# Side chains at the interface between a helical minibinder and a DUF4065 protein

The target is a DUF4065 domain-containing protein from the FCB group of bacteria, and the sequence shown may be just one domain of it.

Target sequence: MFNEEKATELATCILSWGGSMKFIKLLKLIYLADREALDREGHSISTDRWVSMRHGPVPIQTYNLIHQEDDPDGHPVWNQYIENQADYCIGLKKEMGINHLSEAERAIAEDVWKQYGHLLPWGSNGLVELTHRLPEWENPADNPHGPQATPIPVQRILLALKKSDEEIQAILDLEETDAWLDRILA

Starting minibinder, 68 residues: QNIGEVGREFKRKSDALLAQYDEAAAKYGAGSPLALDAVSSLQQLAADFREDFDYYDGEDDKEKRRNQ

Co-folded model of the target and the binder:
Amino acid sequence: MFNEEKATELATCILSWGGSMKFIKLLKLIYLADREALDREGHSISTDRWVSMRHGPVPIQTYNLIHQEDDPDGHPVWNQYIENQADYCIGLKKEMGINHLSEAERAIAEDVWKQYGHLLPWGSNGLVELTHRLPEWENPADNPHGPQATPIPVQRILLALKKSDEEIQAILDLEETDAWLDRILA
Amino acid sequence: QNIGEVGREFKRKSDALLAQYDEAAAKYGAGSPLALDAVSSLQQLAADFREDFDYYDGEDDKEKRRNQ
């Protein structure tokens, strides 16, 4: 299940390090952090869903937090800490602190910032173009009559990370058990 | 042990506990002590596997590098 608290804390960490930025840059850094967490920890940070869009892979639930929804009751955590700004920018209202991210998840976010935080969102060496080179991404232009956003199953991300079939199955089996527990304990 | 062996053992234990839950829930109810014991055991199994994942995944990555 999508974890808005972790998604918000991840975003506030990035915004605290970089200041206000184009929201597409924030989305790419969040995607890369989730991808790195899958690689290193076998699970994503916020348990989002990912889609291929024209401008690269996108964490769709976080995308919706940014784009929705002028319903102030719809995002009770995100709206406390993060605000949309002029010129497609996004920034902090206030710092959240580290309450929901594990030490490992924070270290992953820091490593992603160190590696990618200096990149511009656009341009031949920017974040969007970098994410176009990821094997899991499917260009919507290759099916011009199809949907403008298509799912990226976690299996395809794990294949792009060169995980073995056995490792992928172990990750999927753990996710299935967690989903069952969520239903029973709900 | 490697991630394949650990993963198959996790699946086997998870399936056994799910079957234990289904039997206890059908026989005594979903809130019964036996059904809840299966839930607690599944929670612990998942927590233990998650805690160990970095170790087994890290060993698999080292083997991949050594084999190149």

The site lies mainly along a helical stretch of the target, from Glu166 to Leu185. Here the nonpolar Ala170, Ile171, Leu174, Trp180 and Leu181 sit among acidic residues such as Glu167, Asp173 and Asp178. Near one end, target Asp39, Arg40 and Glu41 form a patch of mixed charge with the loop residues Lys162 and Lys163. The binder presents two helices to this surface.

All structures here are model-generated, and the effects on binding are predicted from them, with nothing measured. Each round makes replacements in the template, meaning the best binder so far, and is judged against it.

## Round 1: p.Phe10His/p.Asp54His

Phe10, on the binder's first helix, rests against target Asp173, Leu174 and Thr177. Asp54, on its second helix, sits near the like charge of target Glu41. Once both become histidine, the predicted interaction is severely undermined, and the template stays.

The variant cannot be placed on the target with confidence. A smaller, more polar ring at position 10 may cover target Leu174 poorly, but this pair does not separate the effects of its replacements.

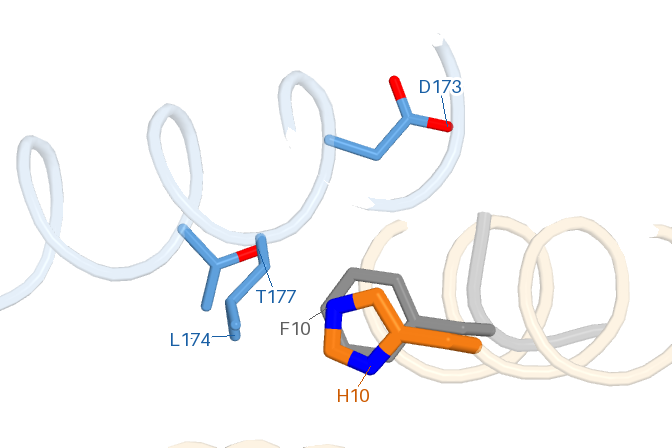
The p.Phe10His replacement beside target Asp173, Leu174 and Thr177, with the old side chain gray, the new one orange and target residues blue. Dashes in these pictures mark polar contacts in a single prediction; only those that persist from model to model count as bonds in the text.

## Round 2: p.Phe10Leu

Binder Phe10 now changes alone, giving up the ring that lies over target Leu174 and its neighbours for an aliphatic side chain. Predicted engagement of the target wanes sharply, so phenylalanine is kept.

Again no reliable binding arrangement emerges. Since leucine is also nonpolar, hydrophobicity alone seems insufficient, and the size and flat face of the phenyl ring probably matter.

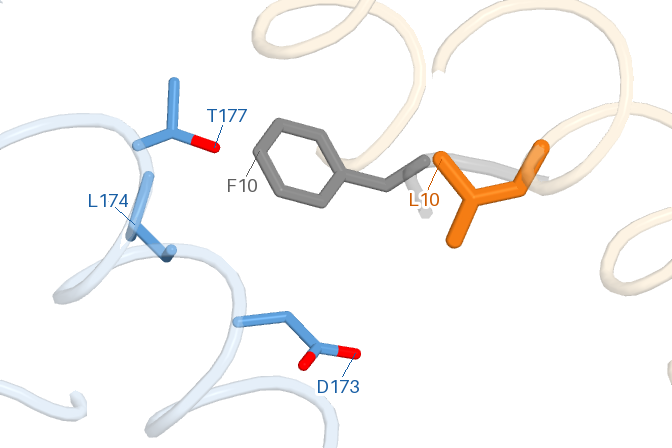
The p.Phe10Leu variant laid onto the earlier design's pose, with target Asp173, Leu174 and Thr177.

## Round 3: p.Phe10Tyr/p.Tyr21Phe

This pair adds a hydroxyl to binder Phe10, next to target Asp173, Leu174 and Thr177, and removes one from binder Tyr21, which leans on target Trp180. It would seem that the exchange leaves predicted affinity far lower. Neither replacement is retained.

The modelled complex is too uncertain for its contacts to be read. A hydroxyl at position 10 could be crowded, or buried without a partner, although the change at position 21 may also contribute.

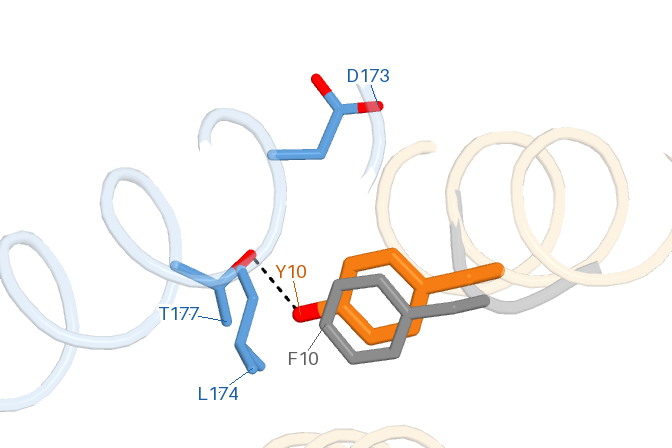
The p.Phe10Tyr replacement with target Asp173, Leu174 and Thr177.

## Round 4: p.Lys11Asn/p.Asp54His

Binder Lys11, which lies against target Asp173, is shortened to asparagine, while binder Asp54, near target Glu41, again becomes histidine. The thing to note is that predicted binding goes down steeply, leaving the template unchanged.

With no dependable placement of the binder, contacts cannot explain the loss. Removing a positive charge beside an acidic helix may be costly, but the histidine has not been tested alone and could equally be responsible.

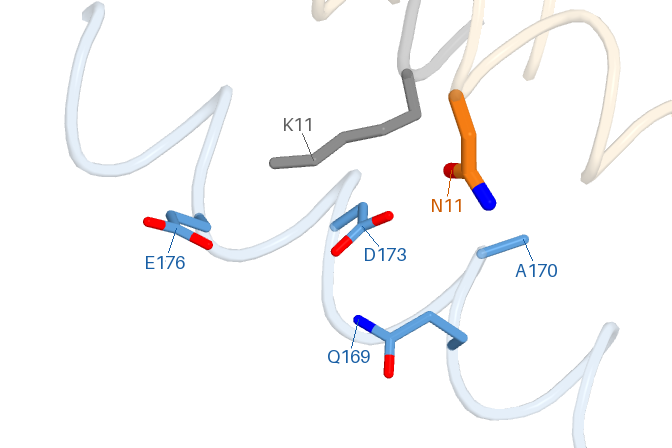
The p.Lys11Asn replacement with target Gln169, Ala170, Asp173 and Glu176.

## Round 5: p.Tyr21Trp

Binder Tyr21 meets target Trp180 from the first helix. Once it is enlarged to tryptophan, the predicted interaction is preserved at about the template's level, and the replacement is not adopted.

The indole still touches target Trp180 and also reaches Ile184, while binder Gln43 loses contact with target Leu185. The gain and loss may offset each other. Either aromatic residue appears to fit here.

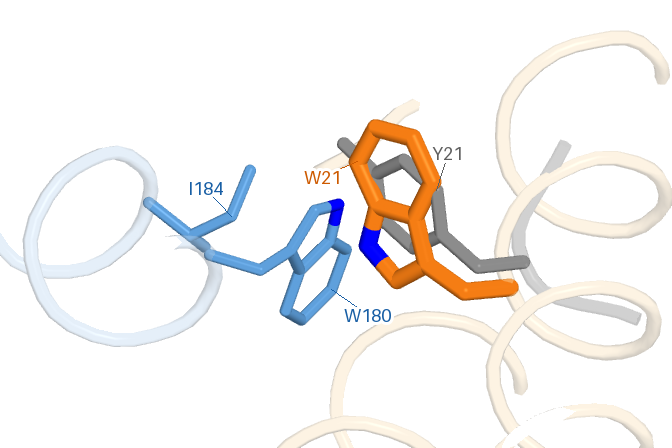
The p.Tyr21Trp replacement with target Trp180 and Ile184.

## Round 6: p.Arg8Glu/p.Asp54Asn

One replacement reverses the charge of binder Arg8, which forms a salt bridge with target Glu166. The other neutralizes binder Asp54 beside target Glu41. Predicted engagement persists essentially unchanged, and so the template stands.

Binder Glu8 finds no lasting partner, whereas Asn54 hydrogen-bonds to target Glu41. Relief of repulsion at one position may pay for the lost salt bridge at the other, or both effects may simply be small.

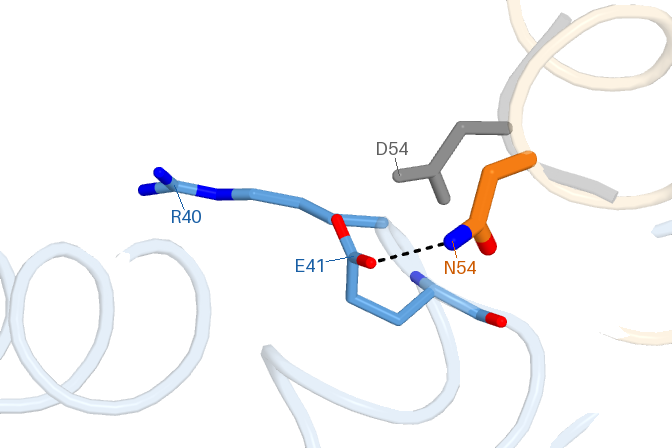
The p.Asp54Asn replacement with target Arg40 and Glu41.

## Round 7: p.Arg50His/p.Phe53His

On the binder's second helix, Arg50 lies across target Leu174 and pairs with Asp178, while binder Phe53 touches target Glu41, Gly42 and Ile171. Histidine at both positions would seem to leave computed affinity much lower, and the variant is set aside.

The model settles on no trustworthy complex. Histidine lacks arginine's reach and dependable charge, and it is more polar than phenylalanine, so either replacement could disturb this part of the interface.

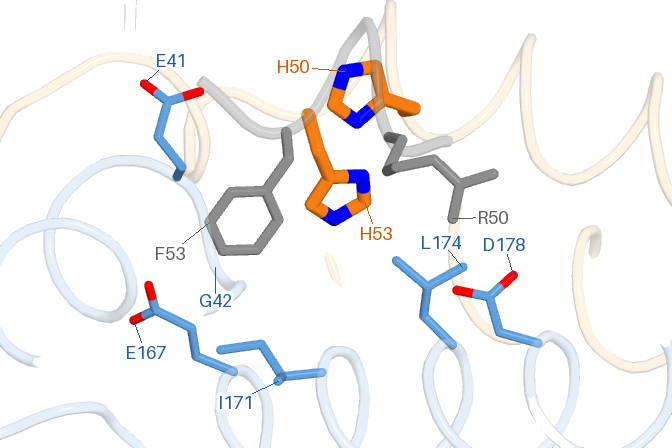
The p.Arg50His/p.Phe53His variant laid onto the earlier design's pose, with target Glu41, Gly42, Glu167, Ile171, Leu174 and Asp178.

## Round 8: p.Phe53Ile/p.Asp61Arg

Binder Phe53, against target Glu41, Gly42 and Ile171, becomes isoleucine. Farther along the same helix, Asp61, which has no persistent target contact, becomes arginine. Here we note that predicted binding goes up, and the variant becomes the template.

Binder Ile53 sits on target Ala170 and Ile171. Binder Arg61 forms a salt bridge and a backbone hydrogen bond with target Asp39, and lies against target Arg40 despite their shared charge. Elsewhere, binder Tyr56 gains contact with target Glu167, while binder Lys11 and Ser14 let go of target Asp173 and Thr177, respectively. Both a better nonpolar fit and the new ion pair are plausible causes, and neither is isolated.

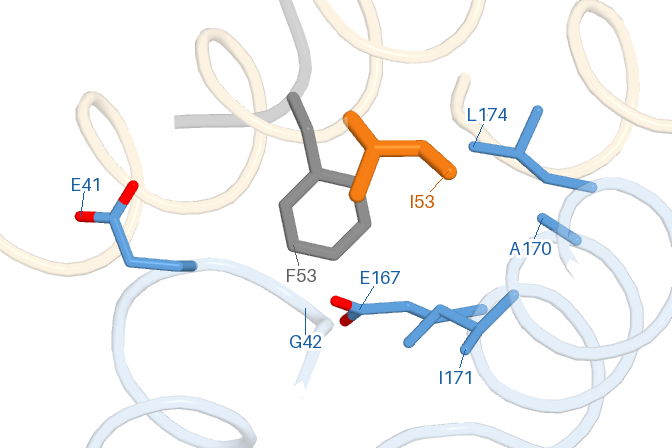
The p.Phe53Ile replacement with target Glu41, Gly42, Glu167, Ala170, Ile171 and Leu174.

## Round 9: p.Asp57Leu

Binder Asp57, on the second helix, forms a salt bridge with target Lys163 but also lies close to the negative charge of target Glu167. Once it becomes leucine, the predicted interaction is strengthened, and the replacement is carried forward.

Leucine nestles among target Arg40, Glu41, Lys163 and Glu167. Binder Ile3 also reaches target Ala170, although binder Asp60 now approaches the like charge of target Glu167. Long charged side chains have nonpolar stems, and packing against these without a charge conflict is probably worth more than the original salt bridge.

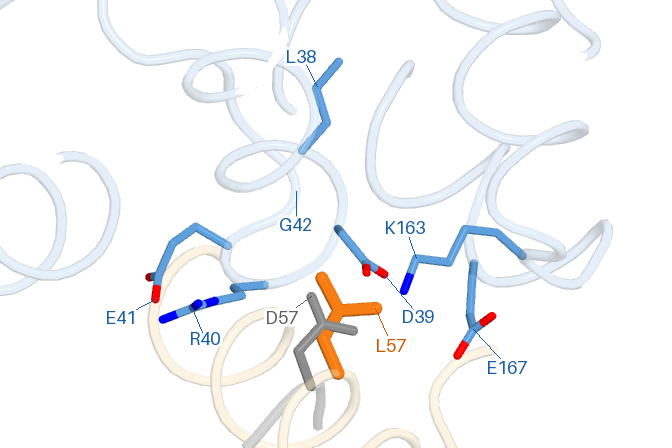
The p.Asp57Leu replacement with target Leu38, Asp39, Arg40, Glu41, Gly42, Lys163 and Glu167.

## Round 10: p.Leu57Lys/p.Lys64Trp

Binder Leu57, among target Arg40, Glu41, Lys163 and Glu167, becomes lysine. Binder Lys64, which only grazes target Lys162, becomes tryptophan. Modelled engagement of the target wanes, and both replacements are dropped.

Binder Lys57 pairs with target Glu167 and hydrogen-bonds to the backbone of target Asp39, but it sits near the positive target Lys163. Binder Trp64 makes no stable contact. Although binder Arg61 gains a salt bridge to target Glu41, binder Ile53 comes away from target Ala170 and Ile171. The added polar bonds may fail to repay that lost packing, though either replacement could be at fault.

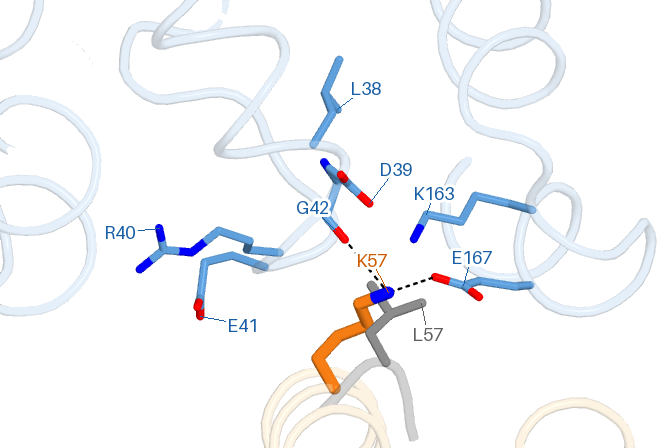
The p.Leu57Lys replacement with target Leu38, Asp39, Arg40, Glu41, Gly42, Lys163 and Glu167.

## Round 11: p.Leu57Tyr/p.Asp60His

Tyrosine takes the place of binder Leu57 in the same charged patch, and histidine replaces binder Asp60 near target Glu167. It would seem that predicted affinity is left about where it was, so the template is retained.

Binder Tyr57 lies against target Arg40, Glu41 and Gly42, and both it and binder Tyr56 hydrogen-bond to target Glu167. Binder Arg61 pairs with target Glu41, while binder His60 has no steady partner. Against these gains, binder Ile3 leaves target Glu167, and binder Ile53 leaves target Ala170 and Ile171. The trade looks roughly even, suggesting that position 57 can accept another bulky, uncharged residue.

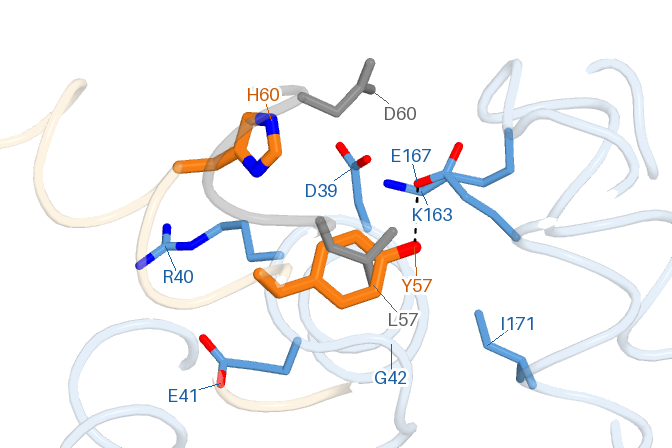
The p.Leu57Tyr/p.Asp60His replacements with target Asp39, Arg40, Glu41, Gly42, Lys163, Glu167 and Ile171.

## Round 12: p.Ile3Ala/p.Ile53Pro

In the template, binder Ile3 touches target Glu167 and Ala170, and binder Ile53 covers target Ala170, Ile171 and Leu174. With alanine and proline in their places, predicted binding goes down a long way. Both isoleucines stay.

Binder Ala3 only brushes target Glu167, and binder Pro53 holds no consistent contact. Binder Tyr56 picks up target Glu41 and Gly42, but binder Leu42 loses target Thr177. Proline lacks the backbone hydrogen-bond donor a helix needs, so it may distort the second helix, while alanine removes packing from the first. Their shares of the loss are unknown.

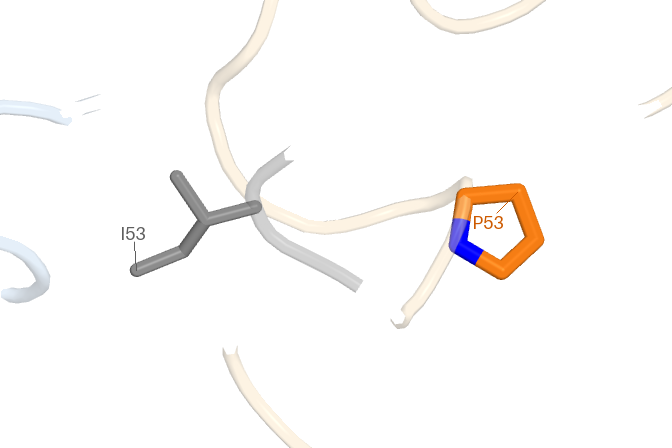
The p.Ile53Pro replacement, with the old binder laid onto the new pose and no target residue close enough to be drawn.

## Round 13: p.Leu18Ile/p.Asp54Lys

Binder Leu18, resting on target Trp180, becomes its isomer isoleucine, and binder Asp54 has its charge reversed beside target Glu41. Once these replacements are made, the computed interaction is strengthened, and both enter the template.

Binder Ile18 keeps the contact with target Trp180, while binder Lys54 lies along target Glu41 and forms a salt bridge with it. Elsewhere, binder Lys11 pairs with target Glu176, binder Ser14 regains its hydrogen bond to target Thr177, and binder Lys64 bonds to the backbone of target Lys162. Turning repulsion into attraction is a natural explanation, but a contribution from position 18 cannot be excluded.

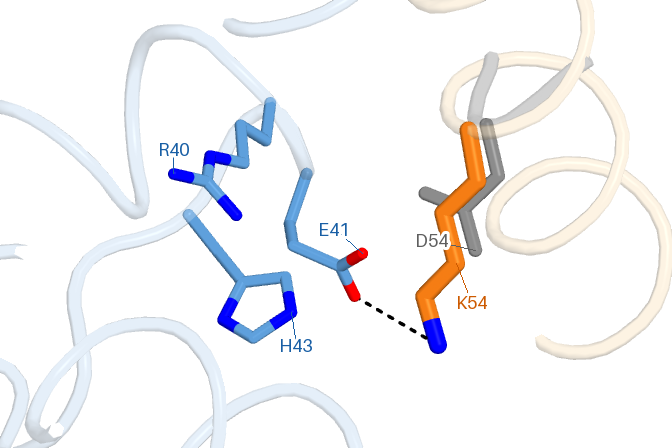
The p.Asp54Lys replacement with target Arg40, Glu41 and His43.

## Round 14: p.Ile3His/p.Phe10Val

Both replacements fall on the binder's first helix, where Ile3 contacts target Glu167 and Ala170, and Phe10 covers target Asp173, Leu174 and Thr177. Predicted engagement by this variant wanes greatly, and it is not kept.

Binder His3 only skims target Glu166 and Glu167, binder Val10 makes no sustained contact, and binder Arg8 loses its salt bridge to target Glu166. Valine is probably too short to stand in for the ring, consistent with round 2, though the histidine may add to the damage.

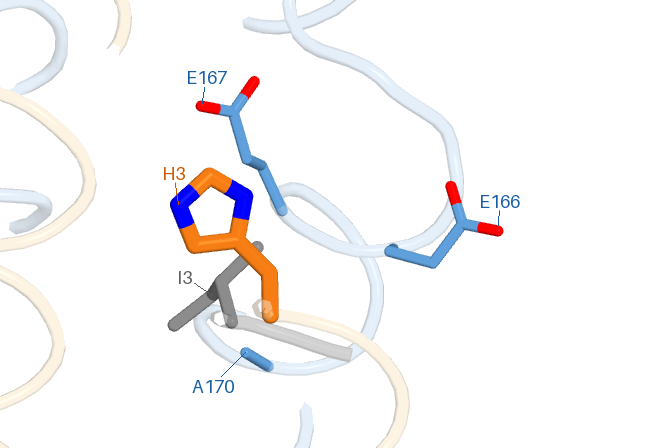
The p.Ile3His replacement with target Glu166, Glu167 and Ala170.

## Round 15: p.Phe49Met

Binder Phe49, on the second helix, sits against target Ala170 and Leu174. Methionine would seem to leave expected affinity much where it was, and the template keeps phenylalanine.

The flexible side chain reaches the same target residues, although binder Ile53 loses touch with target Ala170. Nonpolar bulk appears to be enough at position 49, with no strict need for a ring.

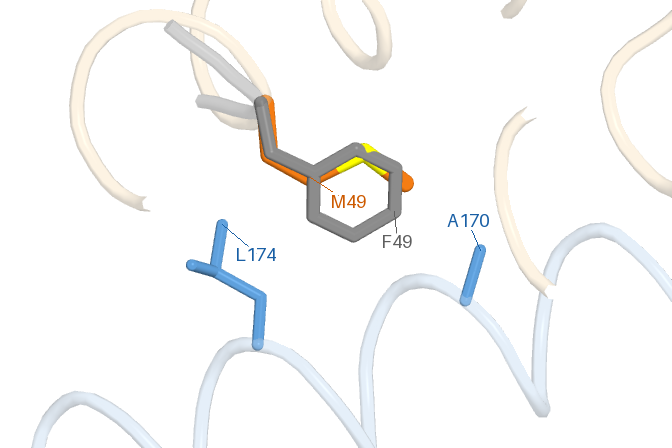
The p.Phe49Met replacement with target Ala170 and Leu174.

## The final design

The best design overall is the template from round 13. It carries p.Leu18Ile/p.Phe53Ile/p.Asp54Lys/p.Asp57Leu/p.Asp61Arg, has a confidently modelled interface and is predicted to bind far better than the start.

Final sequence: QNIGEVGREFKRKSDALIAQYDEAAAKYGAGSPLALDAVSSLQQLAADFREDIKYYLGEDRKEKRRNQ

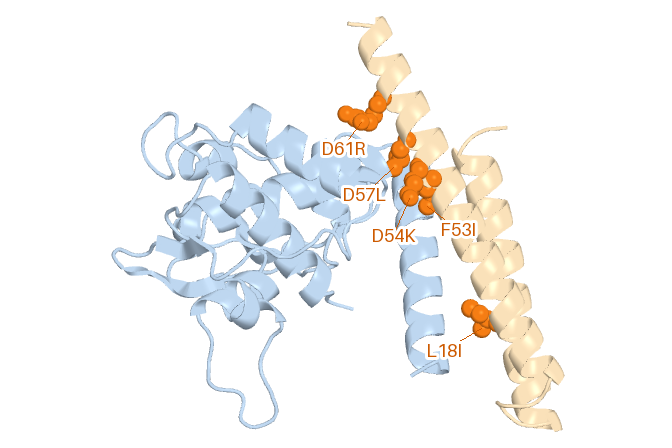
The whole final complex, with the target pale blue, the binder pale orange and the side chains that differ from the start shown as orange spheres.

## What this target wants from a binder

The predictions favor nonpolar cover along the target helix. Binder position 10, over target Asp173, Leu174 and Thr177, does best with phenylalanine: every variant that changes it fares far worse, though only leucine is tested alone. Around target Ala170, Ile171 and Leu174, the favored binder has isoleucine at positions 3 and 53, and phenylalanine or methionine serves at 49. Target Trp180 is met by an aliphatic residue at binder position 18 and by tyrosine or tryptophan at 21.

Around this core, the predictions favor charges matched to their immediate neighbours. The best design sets binder Arg50 against target Asp178, binder Lys54 against target Glu41, binder Arg61 against target Glu36 and Asp39, and binder Lys11 against target Glu176, although none of these is tested in isolation. At binder position 57, where opposite target charges meet, a bulky uncharged side chain is favored, with the clearest evidence for leucine.

The same predictions argue against proline in the binder's second helix, small or polar residues at its main packing positions, and a charge at position 57. An added salt bridge is not expected to help if it comes at the cost of nearby nonpolar packing.